The target is the PAS domain-containing protein of Pseudomonas, possibly just one domain of it, and the binder is an antibody Fv.

Target sequence: MSTALQLLQQIDAAYQRLHGKGIGADVFDGEESGRLDWLHEQAPFALLAHDASADPRFIYVNAAARQAFGYGEEEFIGLPSRLSADADAQADRDAILASVRERGFAQGYAGTRIRKDGSHFRIERGELWQLDEPKGQAALVWAAA

Starting Fv: VH: EVQLVQSGAEVKKPGASVKVSCKASGYTFTSYYMYWVRQAPGQGLEWIGEIDPSDGSTNFNEKFKSRATLTVDTSTSTAYLELSSLRSEDTAVYYCARPRGSSYWGQGTLVTVSS VL: DIQMTQSPSSLSASVGDRVTITCKASQNIYNMVAWFQQKPGKAPKGLIYSAKNLYSGVPSRFSGSGSGTDFTLTISSLQPEDFATYYCQQKYNYPYTFGQGTKVEIK

The two are predicted to dock like this:
């Protein structure tokens, strides 16, 4: 199992502890043994996680996240997660991240993000949750057209 | 092997209610959503709603929300659809389904609503 | 509600033909489409999920493609057991609507 899939397994486990079901359980129609691969390669929603360092950096992204934000995997992993939002969106992003640190999860989140090329897009139907191992936060977001 | 076995055909008068059962076997009942779908004679498929057996939470097609109730009995691994205030246009075959994995469907329950 | 429009409503074909059925969504549904086969008097059977993945046990002559709003089910070489009605379904947002169906008949 790759490092990315090992991290995804931990991210999924944290989600399961909160919700009683794995990520994508309501929409994934394959066999359970294929769910993590589907989340990583095919899920239509962006799935991301960043660490708990002083300037948090992305440690996990799926294919939809790479497509939506316009980064390749090599440049996305290790990127400061604050760079996914421009100055106008930072206060909103900081507030939701602080709320998740305090409460452990958030749902129904919507906001504005910035791509590698500087263009803007909306995210919606966002779910965010705390990670204990590794420490950090994960997000599931849908990129609006 | 996964099986979904539904209750038998029903004949009802307008204004009555019907309760269709769907007994699941061969898998962990609380681990998978259960869908309900209907098909009027000669017509296509219509999604009614779903239930999560682990906590009883539901999502409905708004068309049915005021008249449909989805429940489960986890001790018997059985899901139920109750549809009230029946009309002639509710005449259909009603299916339970667990689409995840190999897409499992019950055999269908014909509900006929006639005066 | 997201509308799923299938084309054609019916078609006639011979054993061995390549058959193509299309499904158009009223909005972007990404890859969140499934395809089902239904024979008279029987429950539907799943063929394809997430636009292109075969359900277990489905013959490789079935394939799916598309993303966004336009999706296709293809049967590469039609067999006698493939004469049925086919439905697409979106699973992007509630309610999970079906297309109106495409009946594939023997020519």
């Amino acid at each position: 199992m790759s490092t990315a899939l090992q991290l995804l397994q931990q991210i999924d486990a944290a989600y399961q502890r909160l919700h009683g079901k794995g990520i994508g359980a309501d929409v994934f129609d394959g066999e359970e043994s294929g769910r993590l691969d589907w989340l990583h390669e095919q899920a239509p929603f962006a799935l991301l996680a960043h660490d708990a360092s002083a300037d948090p950096r992305f440690i996990y992204v799926n294919a939809a996240a790479r497509q939506a934000f316009g980064y390749g995997e090599e440049e996305f992993i290790g990127l400061p997660s604050r760079l996914s939002a421009d100055a106008d969106a930072q206060a909103d992003r900081d507030a939701i991240l602080a709320s998740v640190r305090e409460r452990g999860f958030a749902q129904g989140y919507a906001g504005t993000r910035i791509r590698k090329d500087g263009s803007h897009f909306r995210i919606e139907r966002g779910e965010l949750w705390q990670l204990d191992e590794p420490k950090g936060q994960a997000a599931l977001v849908w990129a609006a057209a | 092997e996964v099986q979904l076995v539904q209750s038998g055909a029903e004949v009802k008068k307008p204004g009555a209610s019907v309760k269709v059962s769907c007994k699941a076997s061969g898998y962990t009942f609380t681990s998978y959503y259960m869908y309900w779908v209907r098909q009027a004679p000669g017509q296509g498929l219509e999604w009614i709603g779903e239930i999560d057996p682990s906590d009883g939470s539901t999502n409905f097609n708004e068309k049915f929300k005021s008249r449909a109730t989805l429940t489960v009995d986890t001790s018997t691994s059985t899901a139920y659809l109750e549809l009230s205030s029946l009309r002639s246009e509710d005449t259909a075959v009603y299916y339970c389904a667990r689409p995840r994995g190999s897409s499992y469907w019950g055999q269908g329950t014909l509900v006929t609503v006639s005066s | 509600d997201i509308q799923m429009t299938q084309s054609p409503s019916s078609l006639s074909a011979s054993v061995g033909d390549r058959v193509t059925i299309t499904c158009k969504a009223s909005q972007n549904i990404y890859n969140m489409v499934a395809w089902f086969q239904q024979k008279p008097g029987k429950a539907p059977k799943g063929l394809i999920y997430s636009a292109k993945n075969l359900y277990s046990g489905v013959p490789s002559r079935f394939s799916g493609s598309g993303s966004g709003t336009d999706f296709t089910l293809t049967i590469s070489s039609l067999q006698p057991e493939d004469f049925a009605t086919y439905y697409c379904q979106q699973k992007y947002n509630y309610p999970y609507t079906f297309g109106q169906g495409t009946k594939v008949e023997i020519k």

The site takes in a loop from G20 to E31, rich in glycines and acidic residues, and a helix bearing E32, R35, W38 and Q42. Loop residues P44, R125 and A145 and strand residues W142 and A143 complete it. Binder residues are marked VH or VL, and unmarked residues are the target's. Numbering runs sequentially along each chain rather than following an antibody scheme. All structures and binding effects here are model predictions, and experiments might show something different.

## Mutant 1: VL S50L

VL S50, in CDR-L2, lies against W38 and hydrogen-bonds to it. With leucine there, the predicted effect is strongly negative, and the complex cannot be modelled with confidence. Leucine lacks the hydroxyl and probably needs more room than the tryptophan leaves. The start remains the running best.

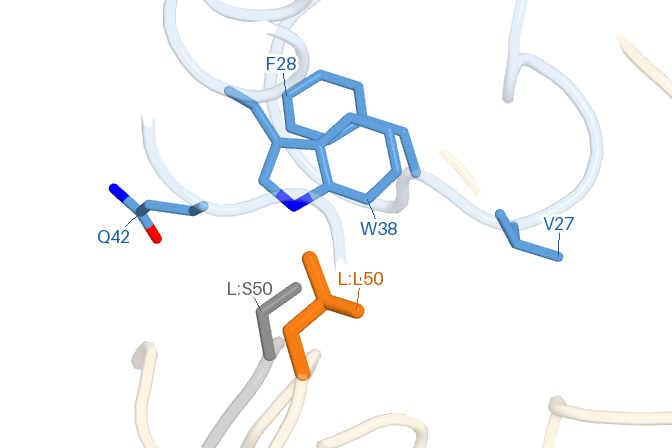
VL S50L beside V27, F28, W38 and Q42, with the old side chain gray, the new one orange and target residues blue. Dashes in these pictures mark polar contacts in a single prediction; the text counts only contacts that most of the models share.

## Mutant 2: VL N31H + VL K91V

VL N31 hydrogen-bonds to the Q42 backbone, while VL K91 rests on D29 and forms a salt bridge with it. The mutant is predicted to bind far worse and has no reliable pose. Valine cannot pair with an aspartate, and histidine may not fit where the amide did, so either swap could be responsible.

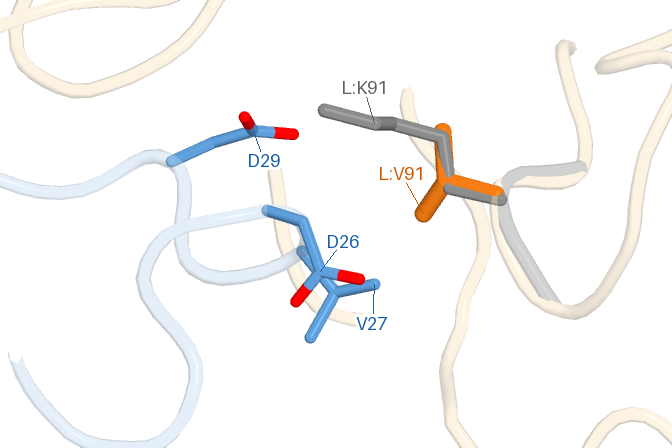
VL K91V laid onto the earlier design's pose, with D26, V27 and D29.

## Mutant 3: VH R100W

VH R100, in CDR-H3, lies along F28 and D29 and salt-bridges to E32, though it also sits near the like-charged R35. Tryptophan is far inferior by the score, and the binding mode becomes uncertain. Pairing with E32 through a long, flexible side chain appears to be worth more than any relief from R35.

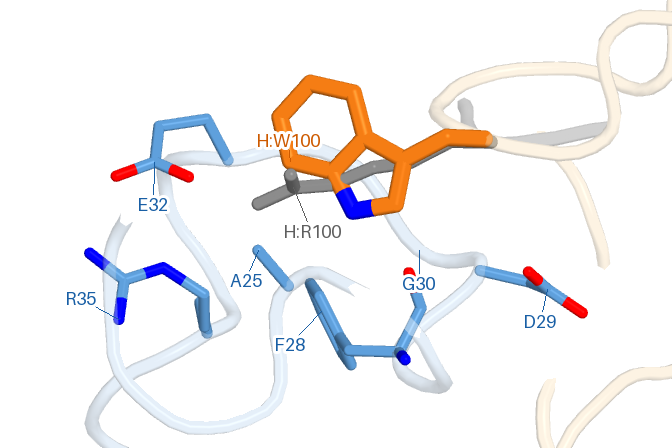
VH R100W with A25, F28, D29, G30, E32 and R35.

## Mutant 4: VH P99I + VH G101A

VH P99 only grazes D29, and VH G101 hydrogen-bonds backbone to backbone with D29 and G30. The predicted effect is strongly negative, with no trustworthy pose. An added methyl could obstruct this close approach, or losing proline could reshape CDR-H3.

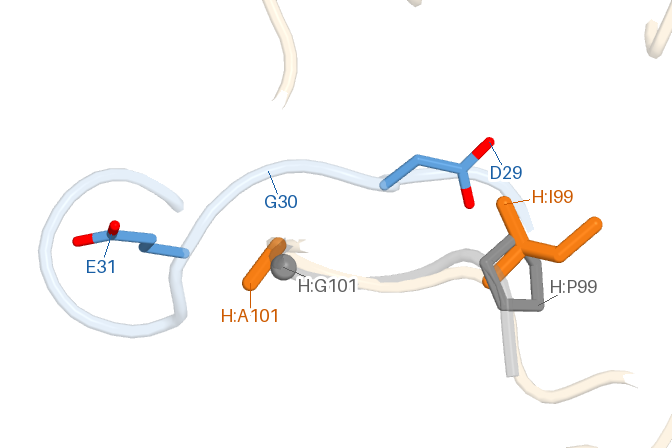
VH G101A + VH P99I with D29, G30 and E31.

## Mutant 5: VH S102R + VL Y96W

Both old residues make only faint contact, VH S102 with E31 and VL Y96 with D26 and V27. This mutant is predicted to bind better and becomes the running best.

VL W96 settles against V27, and VH R100 gains a hydrogen bond to the F28 backbone, while VH R102 still only brushes E31. The larger ring may fill a gap, and positive charge may suit the acidic loop, but the two effects cannot be separated.

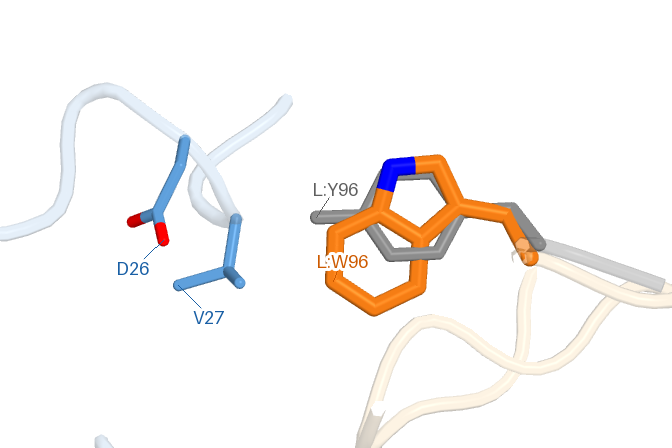
VL Y96W with D26 and V27.

## Mutant 6: VH Y33R + VL Y92L

VH Y33 lies across K21, A25 and D26. VL Y92 leans on W142 and makes a backbone hydrogen bond with R125. The pair is about level by the score and is not carried forward.

VH R33 salt-bridges to D26 but brings positive charge close to K21. VL L92 keeps the W142 contact without the R125 bond. Elsewhere, VL Y30 gains contact with W142 and VL W96 loses V27. Gains and losses plausibly cancel.

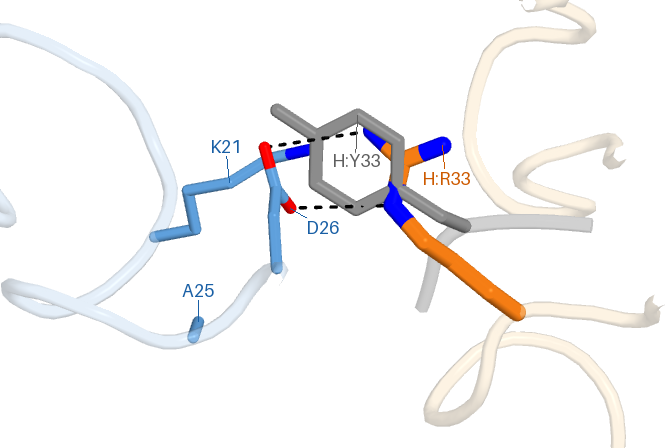
VH Y33R with K21, A25 and D26.

## Mutant 7: VH Y33A + VL N31V

These swaps replace the ring covering K21, A25 and D26 and the amide bonded to the Q42 backbone. Binding is predicted to be far worse.

VH A33 makes no lasting contact, and VL V31 touches Q42 without bonding to it. The hydrogen bonds from VL S56 to E31 and from VL Y92 to R125 also vanish. Lost reach and lost polarity could both contribute.

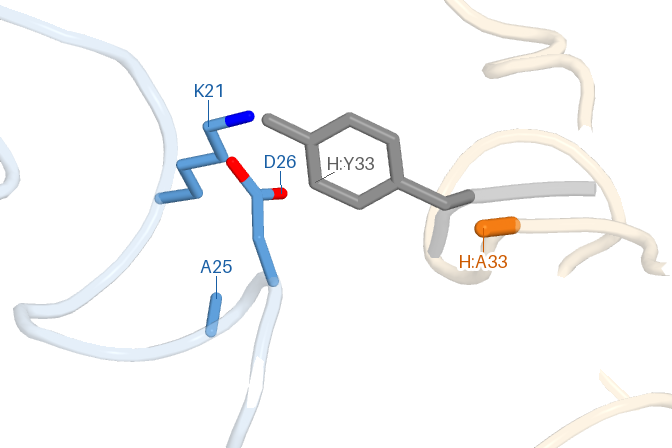
VH Y33A with K21, A25 and D26.

## Mutant 8: VL N93L

VL N93 has only slight contact with R125. The predicted effect of leucine is neutral, and the running best stays. VL L93 does nestle against R125, and VL K91 gains packing on D29, but these additions seem to count for little.

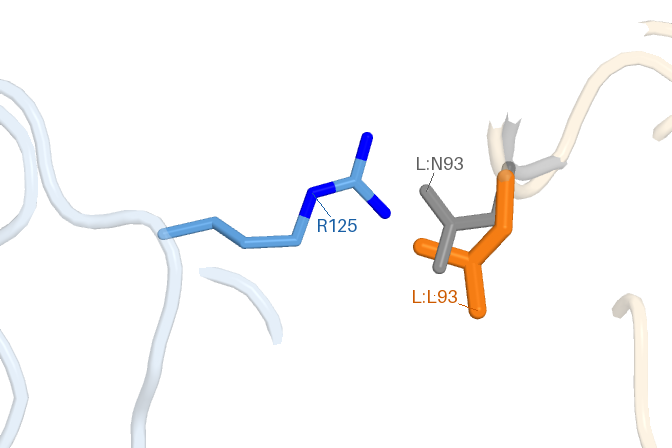
VL N93L with R125.

## Mutant 9: VH Y32A

VH Y32, in CDR-H1, has no persistent contact with the target. Alanine is predicted to bind about equally well and is not adopted. It too stays clear of the target, and although VH R100 loses its packing on D29, the ring appears dispensable.

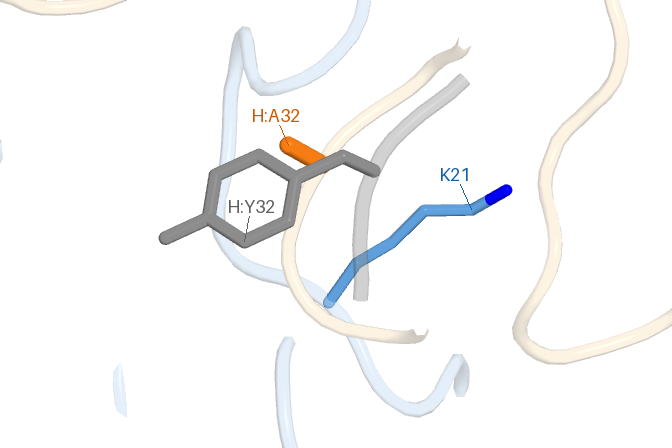
VH Y32A with K21.

## Mutant 10: VL Y30V + VL M32I

VL Y30 rests on P44 and hydrogen-bonds to the A143 backbone. VL M32 reaches V27, W38 and P44. The mutant is inferior by the score.

Both new residues touch only P44, while VL W96 loses V27 and VL S56 loses its bond to E31. Short, beta-branched side chains probably cover this hydrophobic patch less well than a ring and a flexible methionine.

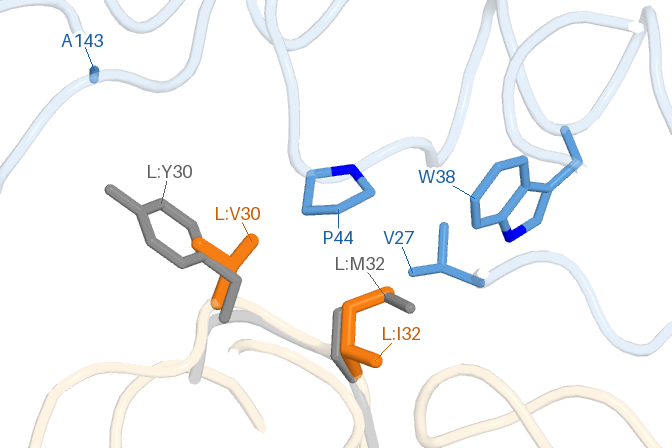
VL M32I + VL Y30V with V27, W38, P44 and A143.

## Mutant 11: VH G101R + VL Y49K

VH G101 makes backbone hydrogen bonds with D29 and G30, and the framework residue VL Y49 lies against the same stretch. The predicted effect is strongly negative, and no dependable pose emerges. Although the loop is acidic, the close fit of a glycine and a flat ring may matter more here than added positive charge.

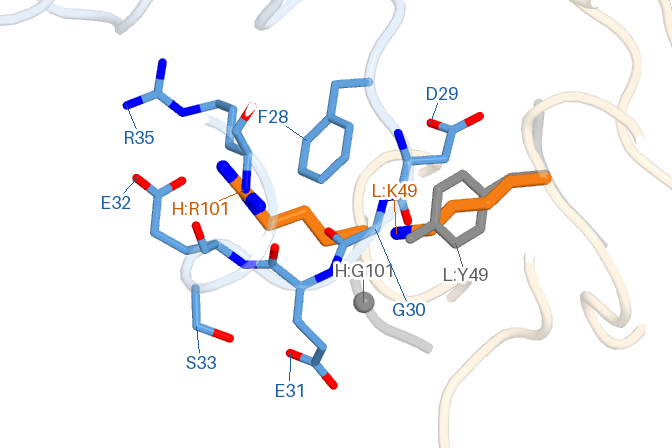
VH G101R + VL Y49K laid onto the earlier design's pose, with F28, D29, G30, E31, E32, S33 and R35.

## Mutant 12: VH D52W

VH D52, in CDR-H2, forms a salt bridge with K21. Tryptophan is superior by the score, making this mutant the running best.

VH W52 lies against K21, which now hydrogen-bonds to VH Y33. A salt bridge exposed to water often contributes little, and a broad ring against the lysine's hydrocarbon stem may offer more.

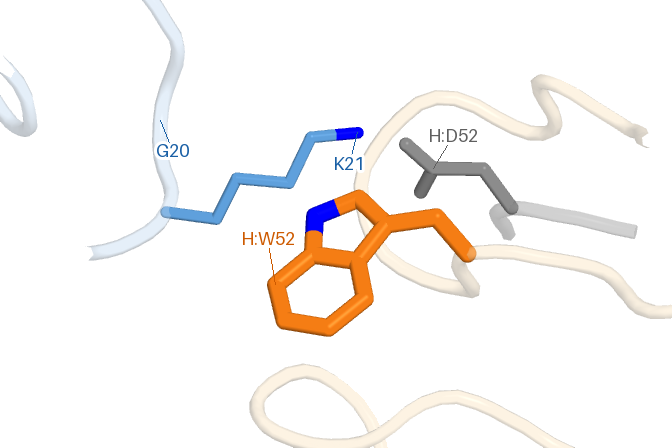
VH D52W with G20 and K21.

## Mutant 13: VL Y30F + VL Y55K

VL Y30 contacts P44 and bonds to the A143 backbone, and VL Y55 rests on D29. The predicted effect is positive, and both swaps enter the running best.

VL F30 keeps P44 but gives up the hydrogen bond. VL K55 bonds to the D29 backbone, while VL S56 loses its bond to E31. Lysine may suit the acidic surroundings, though neither swap is tested alone.

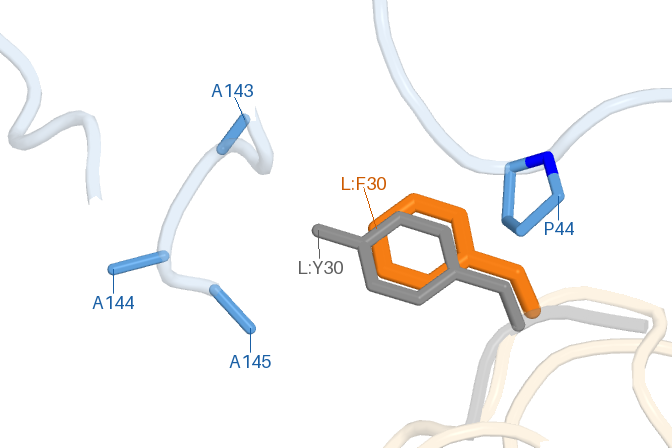
VL Y30F with P44, A143, A144 and A145.

## Mutant 14: VH P99N + VL F30H

VH P99 skims D29, and VL F30 sits on P44. Predicted binding is essentially unchanged, so the running best stands.

Each new residue keeps the old contact. VL S56 bonds to E31 again and VL K91 bonds to the D26 backbone, but VH W52 loses contact with A25, and VH E50 comes near the like-charged D26. The tolerance of asparagine suggests that proline is not essential, pointing to VH G101A or the isoleucine itself as the problem in mutant 4.

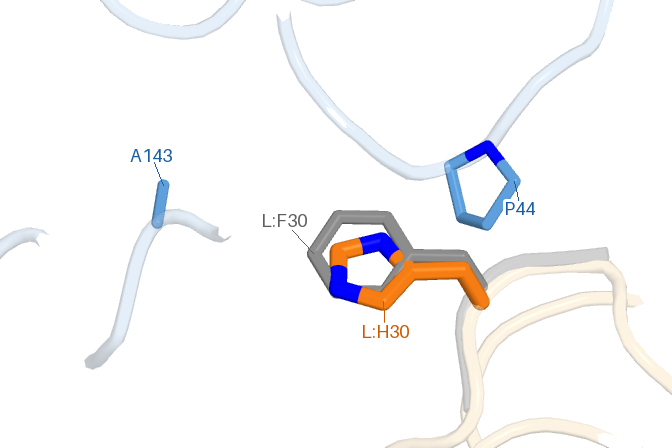
VL F30H with P44 and A143.

## Mutant 15: VL Y49R

VL Y49 spans F28, D29 and G30. With arginine, the Fv is predicted to bind far worse.

VL R49 keeps D29 and G30 but loses F28. New polar contacts link VH R100 and VL K55 to D29, and VL N93 to R125. However, the hydrogen bonds of VH R100 to F28, VL N31 to Q42 and VL S50 to W38 disappear. The tyrosine may help seat the Fv against loop and helix together.

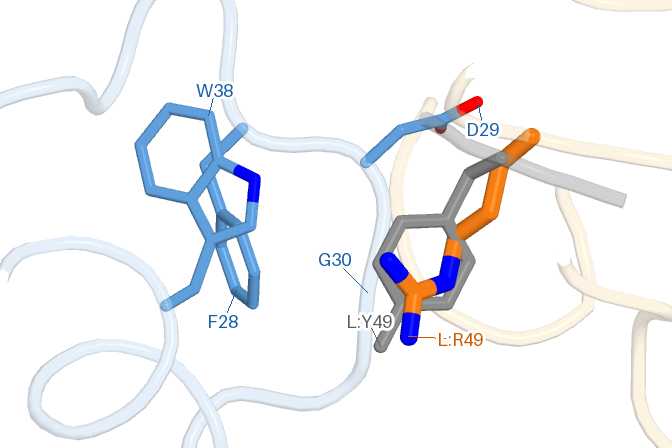
VL Y49R with F28, D29, G30 and W38.

## Mutant 16: VL Y49H + VL K91F

VL Y49 covers F28 to G30, and VL K91 salt-bridges to D29. This mutant is far inferior by the score.

VL H49 preserves the tyrosine's contacts, but VL F91 merely grazes V27. VL N93 loses R125, and VL Y94 loses its hydrogen bond to D26. The missing salt bridge is a likely cause, consistent with mutant 2, although the smaller histidine ring may also contribute.

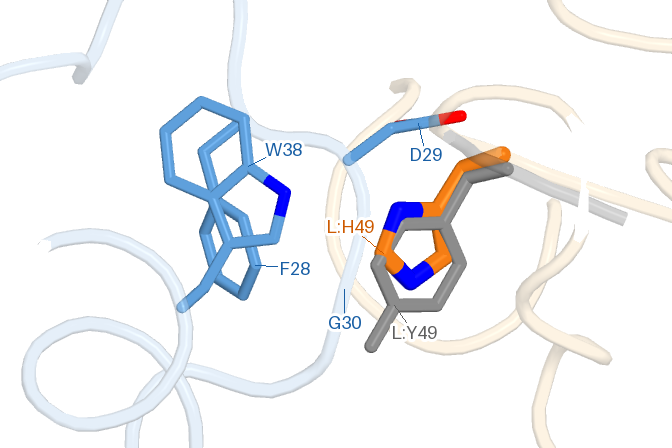
VL Y49H with F28, D29, G30 and W38.

## The final design

Mutant 13 is the best overall, carrying VH D52W + VH S102R + VL Y30F + VL Y55K + VL Y96W. It is predicted to bind far better than the start, and its interface is modelled with confidence.

Final Fv: VH: EVQLVQSGAEVKKPGASVKVSCKASGYTFTSYYMYWVRQAPGQGLEWIGEIWPSDGSTNFNEKFKSRATLTVDTSTSTAYLELSSLRSEDTAVYYCARPRGRSYWGQGTLVTVSS VL: DIQMTQSPSSLSASVGDRVTITCKASQNIFNMVAWFQQKPGKAPKGLIYSAKNLKSGVPSRFSGSGSGTDFTLTISSLQPEDFATYYCQQKYNYPWTFGQGTKVEIK

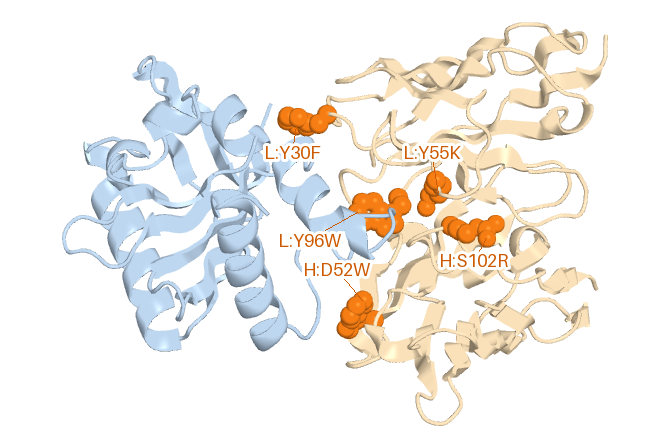
The final complex, with the target pale blue, the binder pale orange and side chains that differ from the start as orange spheres.

## What this target wants

The predictions favor a close fit to the loop around D29. Keep arginine at VH 100 for E32, tyrosine at VL 49 against F28 to G30, and a small hydroxyl at VL 50 for W38, since single swaps at each are very costly. Paired swaps also support glycine at VH 101 for backbone bonding, lysine at VL 91 for D29 and asparagine at VL 31 for Q42.

Around this core, the models favor tryptophan at VH 52 against K21 and a side chain with reach at VH 33. With less certainty, they favor tryptophan at VL 96 on V27, a ring at VL 30 on P44, methionine at VL 32 and positive residues at VL 55 and VH 102. VH 32 and VL 93 tolerate the swaps tried.

They argue against adding bulk at VL 50 or VH 101, replacing the salt-bridging VH R100 or VL K91 with hydrophobic residues, and putting a positive side chain in place of VL Y49 simply because the loop is acidic.